The target is Topoisomerase I damage affected protein 2 from Agaricomycotina. The site is a largely helical surface of mixed charged and hydrophobic side chains, and the binder is an antibody Fv.

Target sequence: MMSPTGLRSPSNPRSAAASPRPSFDSDLLRAYMKKLLQSTLQTATWPPARERDRVKAWMKEIGERVKERMLEIQPRGYKYIVMTQINENLGQGGRADMVCHWEDTDTVAQEMFANESIICICVAFAVRTI

Starting design: VH: EVQLQESGAELMKPGASVKISCKATGYIVTKHFTEWIKQRPGHSLEWIGEIYPDFGRIYYNEKVKGKVTFTADASSNTAYMQLSSLTSEDSAVYYCARPYAGHKYWGQGTTLTVSS VL: DIELTQSPATLSVTPGDSVSLSCRASQSVELLFHWYQQKSHESPRLLIKYVSKSLSGIPSRFSGSGSGTDFTLSINSVETEDFGVYFCQQDMYFPYTFGGGTKLDIK

Predicted starting complex, target first:
Amino acid sequence: MMSPTGLRSPSNPRSAAASPRPSFDSDLLRAYMKKLLQSTLQTATWPPARERDRVKAWMKEIGERVKERMLEIQPRGYKYIVMTQINENLGQGGRADMVCHWEDTDTVAQEMFANESIICICVAFAVRTI
Amino acid sequence: EVQLQESGAELMKPGASVKISCKATGYIVTKHFTEWIKQRPGHSLEWIGEIYPDFGRIYYNEKVKGKVTFTADASSNTAYMQLSSLTSEDSAVYYCARPYAGHKYWGQGTTLTVSS
Amino acid sequence: DIELTQSPATLSVTPGDSVSLSCRASQSVELLFHWYQQKSHESPRLLIKYVSKSLSGIPSRFSGSGSGTDFTLSINSVETEDFGVYFCQQDMYFPYTFGGGTKLDIK
């Protein structure tokens, strides 16, 4: 089953029998990411040039808070990478994709937020260690 | 051991202001959200808002905007909620909480009584 | 504001009974939904986070289920220490909101 985010992990659709190790709960993380992006950016506007450090601050905050939640969900056994991108919304188009060499226990969560002024994409990877 | 110790009960007159404290131990108060929750007798819990000092995030429930101010002090590791222009509707128990997927750590509550 | 409607308002039960407490949200809160217990003169205590995940130290007789808008807290074989008020809470949308509570009383 494909997720609305367009990213799939072989370990996600496995429920049930013969699942010997805990996996990372990416559905829970996606729910949190949706809340976080909305609460952080709902009233955000693309700042004027003298205030562009605000965008960097938003990306740092979002990245740190997503990472902190991933550690709360699964404190051991994974490495976490969070990528946050914020662009001014000028009605432009764009596409991005990704090709991975996955293990069954690796997973990814992606969420997007947009308002009339900004577009934000956040991608969080949970890569099983050992 | 995360603990939140609130200030003691308050008896106040209408129109006054009060500042309730929430001293944190076991973590650094400026690096986490502190949430504030009101509970009037015979009523459910009401979320007042939250503060995350290091990220500069302060959120107030619209219903209390202008009534409530959150602050925090790093040196004493204490969060504060100030209520102004008190009325009898402000009589309640006020809790501070550290959000941890649904308010895992709670203060003991501060009872505020506003009477003439 | 997201309204959380708890039912019933009061449950009178004998220890050993099994009960279900309902909470319905006015719109989807996804998985950001939690259950608390509050005993007389105490602070609320988190029982179940994220719909169904029990906290460490919570008796296994407590379980949560549901999705989106409809949620249930189940208590199998109620014990005398379980009497008190149970609140649901969502933290998906500001302002975060609580249900009105279900009081679990001894019959």

All structures and effects on binding are computed rather than measured, so they may be mistaken. Binder residues carry the label VH or VL and are numbered sequentially along each chain; unlabelled residues belong to the target.

In the starting model, VH F33 rests against R65, VH F55 lies across E61, E64 and R65, and VH Y100 meets E72. VH R57 touches T40 and forms a salt bridge with E61. VL L31 covers D27 and L28, VL L32 contacts A31 and K35, and VL M92 lies along K34 and K35. Salt bridges join VL E30 to K34 and VL K53 to D25. Each step modifies the baseline, meaning the best design so far, and is compared with it.

Step 1, VH Y59→L, makes predicted binding far weaker. The CDR-H2 tyrosine only grazes S39, yet with leucine the Fv has no reliable placement on the target. So light a contact does not explain so large a loss, and the change is dropped.

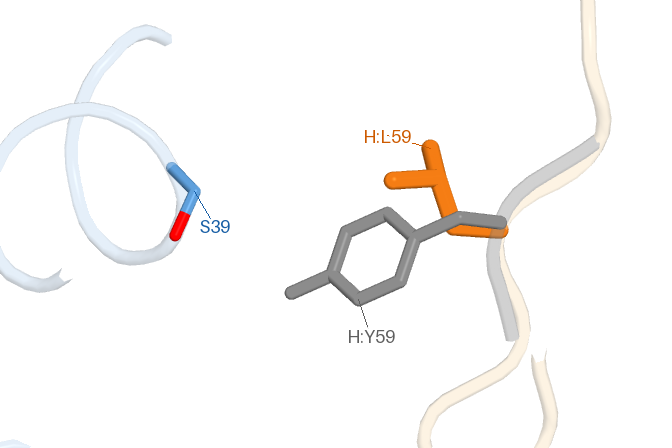
VH Y59→L near S39, overlaid on the earlier pose, with the old side chain gray, the new one orange and the target residue blue. These views use one predicted model apiece and draw its polar contacts as dashes; only those that persist from model to model count as bonds in the text.

In step 2, VH P53→A + VH F55→Y gives a much lower predicted affinity. VH P53 has no lasting target contact, whereas VH F55 covers E61, E64 and R65. The variant finds no dependable pose. The added hydroxyl may fit poorly against the helix, or losing proline may reshape CDR-H2, but the effects cannot be separated. Neither change is kept.

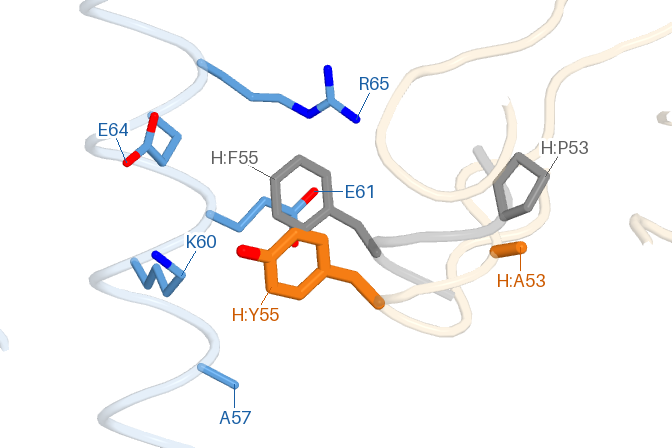
VH P53→A + VH F55→Y beside A57, K60, E61, E64 and R65.

Step 3 introduces VL Y96→Q, and the variant is expected to be a stronger binder. Both side chains only brush K35 from CDR-L3, so the local contacts offer little explanation. Elsewhere, VH R57 gains a hydrogen bond to the T40 backbone, suggesting that the smaller residue lets the Fv settle differently. This becomes the baseline.

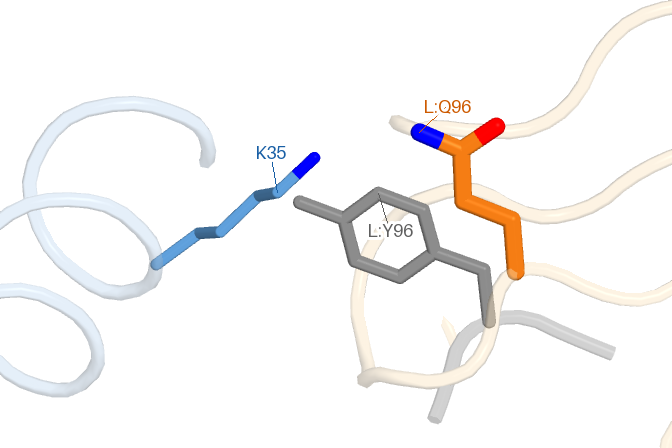
VL Y96→Q next to K35.

With VH A101→K in step 4, predicted binding is far weaker. The CDR-H3 alanine sits just within reach of E72, but lysine yields no trustworthy model of the complex despite that nearby acid. Its positive charge may be unwelcome close to R69. The alanine stays.

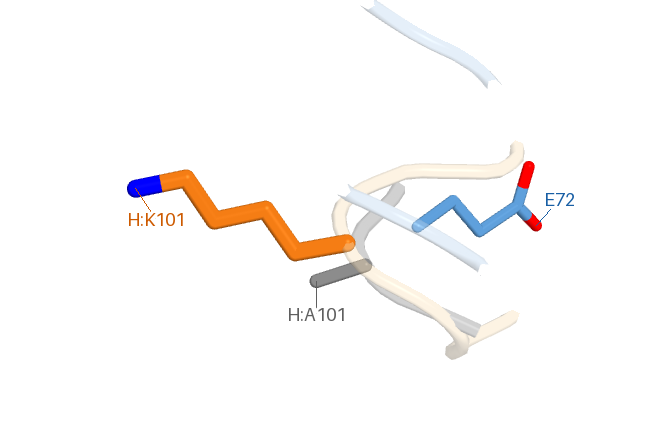
VH A101→K near E72, overlaid on the earlier pose.

Step 5 combines VH F55→N + VH Y59→L, and predicted affinity is much lower. In the baseline, VH F55 lies against E61 and R65, while VH Y59 skims S39, T40 and R65. Without these rings, the binding mode is uncertain. VH Y59→L was already damaging alone, so the asparagine's share is unknown. The pair is discarded.

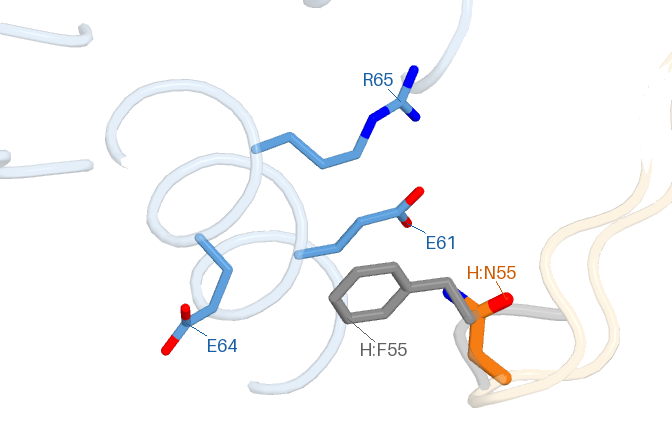
VH F55→N with E61, E64 and R65, overlaid on the earlier pose.

The step 6 variant, VH F33→Y + VH F55→V, is expected to be a far weaker binder. Both phenylalanines contact R65, and VH F55 also meets E61; their replacements cannot be placed with confidence. Valine may be too short to cover this surface, or tyrosine may bury an unpaired hydroxyl, but neither is tested alone. The baseline stands.

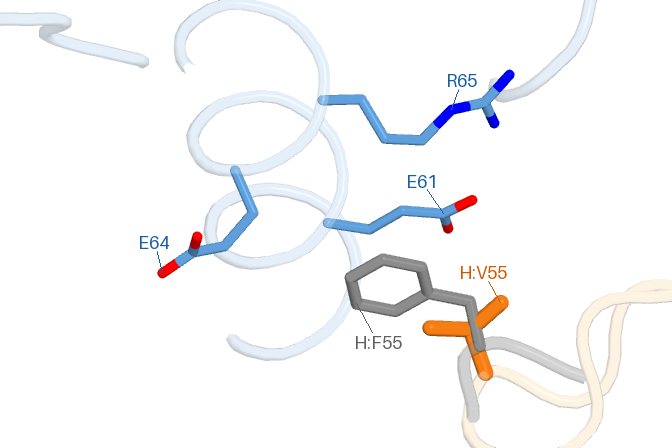
VH F55→V with E61, E64 and R65, overlaid on the earlier pose.

Step 7 brings VL D91→F + VL F94→Y, and predicted binding is stronger. These CDR-L3 positions keep their partners: VL F91 retains the backbone hydrogen bond to K35, and VL Y94 rests on K35 and S39 as phenylalanine did. The contacts therefore do not explain the gain. Better packing within the Fv is possible, though neither change can be credited individually. Both are carried forward.

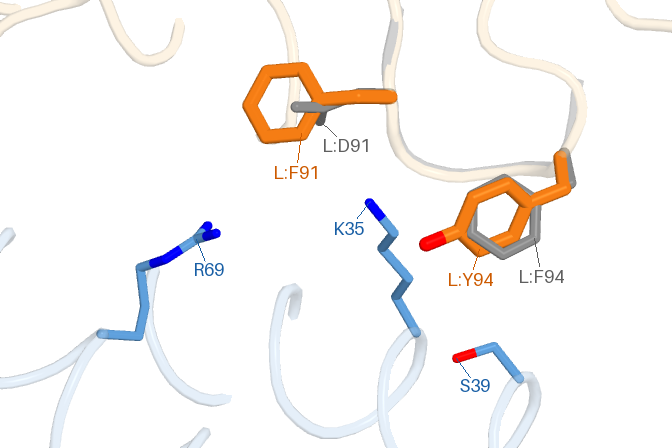
VL D91→F + VL F94→Y with K35, S39 and R69.

For VH Y100→W + VL Y50→S + VL Q96→D in step 8, predicted affinity is higher. VH Y100 has no consistent contact by this stage, whereas tryptophan lies against Y32 and R69 and makes a backbone hydrogen bond with R69. VL S50 preserves contact with L28 but gives up the tyrosine's hydrogen bonds to R69 and E72. VL D96, like glutamine, only grazes K35. Elsewhere, VH R98 gains a salt bridge with E72, and VL K53 loses its packing against D25 and L28.

Serine may make room for CDR-H3, and aspartate may complement the charge of K35, but this step isolates neither effect. All three changes enter the baseline.

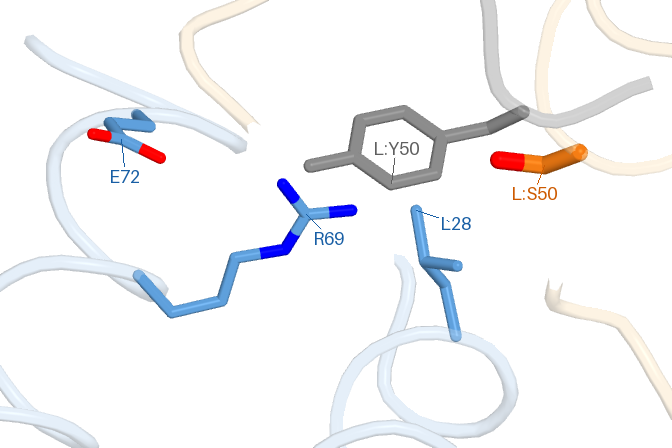
VL Y50→S with L28, R69 and E72.

Step 9, VH Y59→R + VL L32→F, leaves predicted binding much weaker. VH Y59 now rests on S39 and hydrogen-bonds to its backbone, while VL L32 fits against A31, Y32 and K35. The variant has no well-defined pose. Phenylalanine could crowd the helix, and arginine could be repelled by nearby basic residues; either might suffice. Both are dropped.

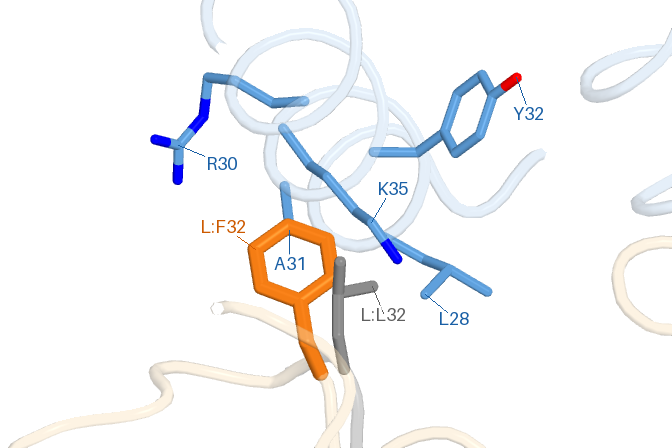
VL L32→F among L28, R30, A31, Y32 and K35, overlaid on the earlier pose.

After VH R57→H in step 10, predicted affinity is far lower. Arginine contacts T40 and forms a salt bridge with E61, although it lies near the like-charged R65. The shorter, mostly neutral histidine only skims E61 and R65, and VH Y59 also loses its packing on S39. Arginine's reach and charge pairing appear to outweigh any repulsion, and it is retained.

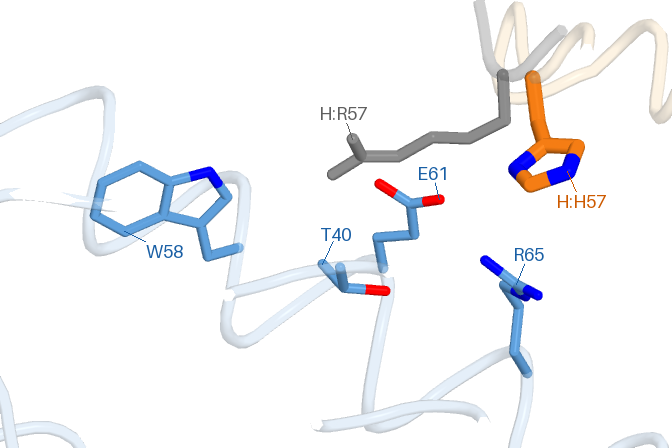
VH R57→H with T40, W58, E61 and R65.

In step 11, VL L31→N produces what is expected to be a much weaker binder. The CDR-L1 leucine covers D27 and L28, while the asparagine variant cannot be positioned reliably. A polar amide is probably a poor partner for the hydrophobic L28. The leucine remains.

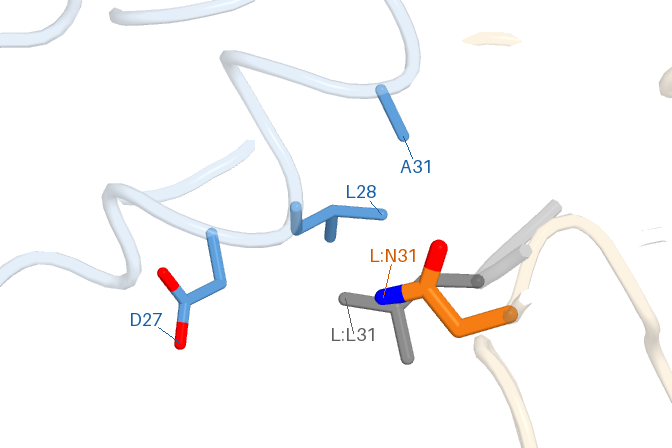
VL L31→N near D27, L28 and A31, overlaid on the earlier pose.

Step 12 tests VH A101→L, and predicted binding is about the same. Alanine lightly touches R69 and E72, whereas leucine reaches L28, R69 and I73, so added contact need not bring a gain. The tolerance of leucine suggests that lysine's difficulty was charge more than bulk, although the baseline has since changed. The leucine is not adopted.

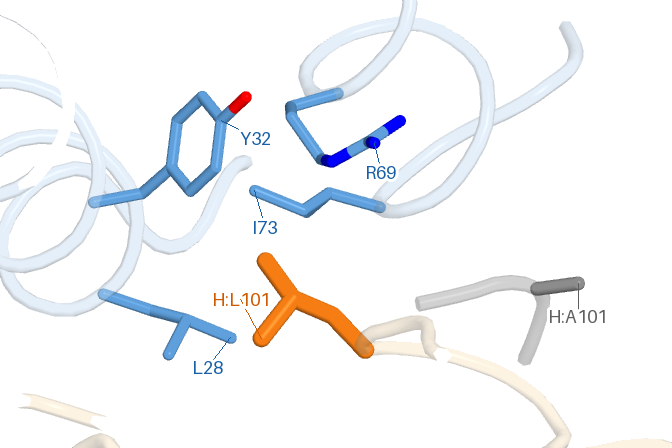
VH A101→L with L28, Y32, R69 and I73, the earlier binder overlaid on the new pose.

With the reversion VH W100→Y in step 13, predicted affinity is essentially unchanged. Tyrosine also lies against Y32 and R69, though without the backbone hydrogen bond. Either ring seems adequate here, which suggests that the gain in step 8 owes more to one or both VL changes. The baseline keeps tryptophan.

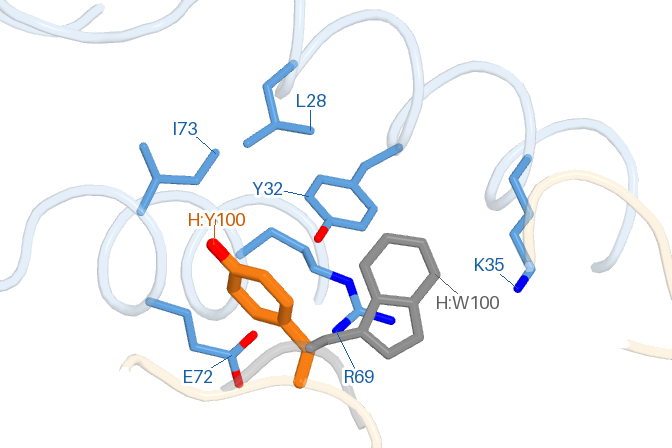
VH W100→Y among L28, Y32, K35, R69, E72 and I73.

Step 14 applies VH F33→W + VH Y59→N + VL Y94→S, and predicted binding is far weaker. VH W33 still meets R65, but VH N59 loses the tyrosine's packing and hydrogen bond at S39, and VL S94 no longer holds K35 or S39. A new backbone hydrogen bond between VH A101 and E72 does not compensate. Uncovering S39 is a plausible cause, though a cost from tryptophan cannot be excluded. None of these changes is kept.

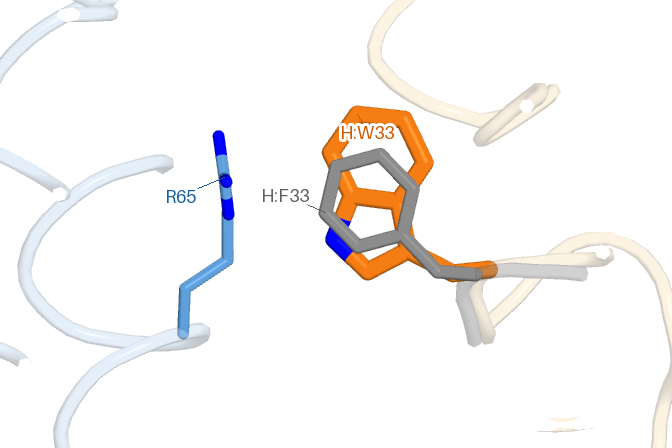
VH F33→W beside R65.

The best design overall comes from step 8 and is expected to be a far stronger binder than the starting Fv. It carries VH Y100→W + VL Y50→S + VL D91→F + VL F94→Y + VL Y96→D.

Final design: VH: EVQLQESGAELMKPGASVKISCKATGYIVTKHFTEWIKQRPGHSLEWIGEIYPDFGRIYYNEKVKGKVTFTADASSNTAYMQLSSLTSEDSAVYYCARPWAGHKYWGQGTTLTVSS VL: DIELTQSPATLSVTPGDSVSLSCRASQSVELLFHWYQQKSHESPRLLIKSVSKSLSGIPSRFSGSGSGTDFTLSINSVETEDFGVYFCQQFMYYPDTFGGGTKLDIK

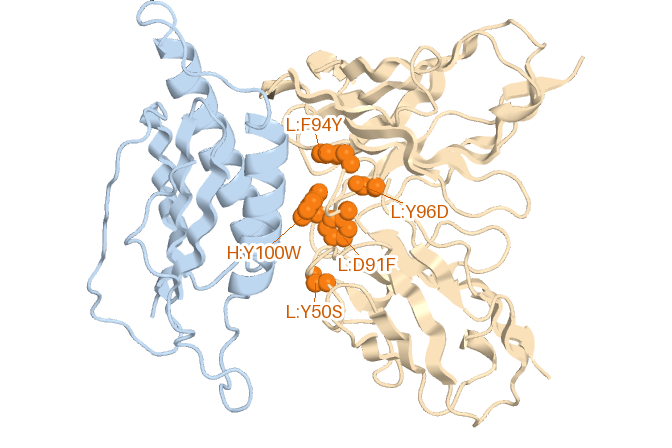
The final complex, with the target pale blue, the binder pale orange and side chains that differ from the start as orange spheres.

Against this target, the predictions favor aromatic side chains laid over the helices, supported by complementary charges. VH F33, VH Y52 and VH F55 gather around R65, VH Y59 and VL Y94 cover S39, and tryptophan or tyrosine at VH 100 meets Y32 and R69. A long, positive side chain at VH 57 reaches E61, while leucines at VL 31 and VL 32 suit the surface around L28 and A31. The final model also has hydrogen bonds from VH H32 and VH Y52 to E68 and pairs VH R98 with E72, VL E30 with K34 and VL K53 with D25, although no step tests these directly.

The favored combinations include a small residue at VL 50, rings at VL 91 and VL 94, and a polar or acidic residue smaller than tyrosine at VL 96. The predictions argue against lysine at VH 101, histidine at VH 57, asparagine at VL 31 and loss of the tyrosine at VH 59. Replacing VH F33, VH P53 or VH F55, enlarging VL L32 and shrinking VL Y94 also look unfavorable, though that evidence comes only from combined changes.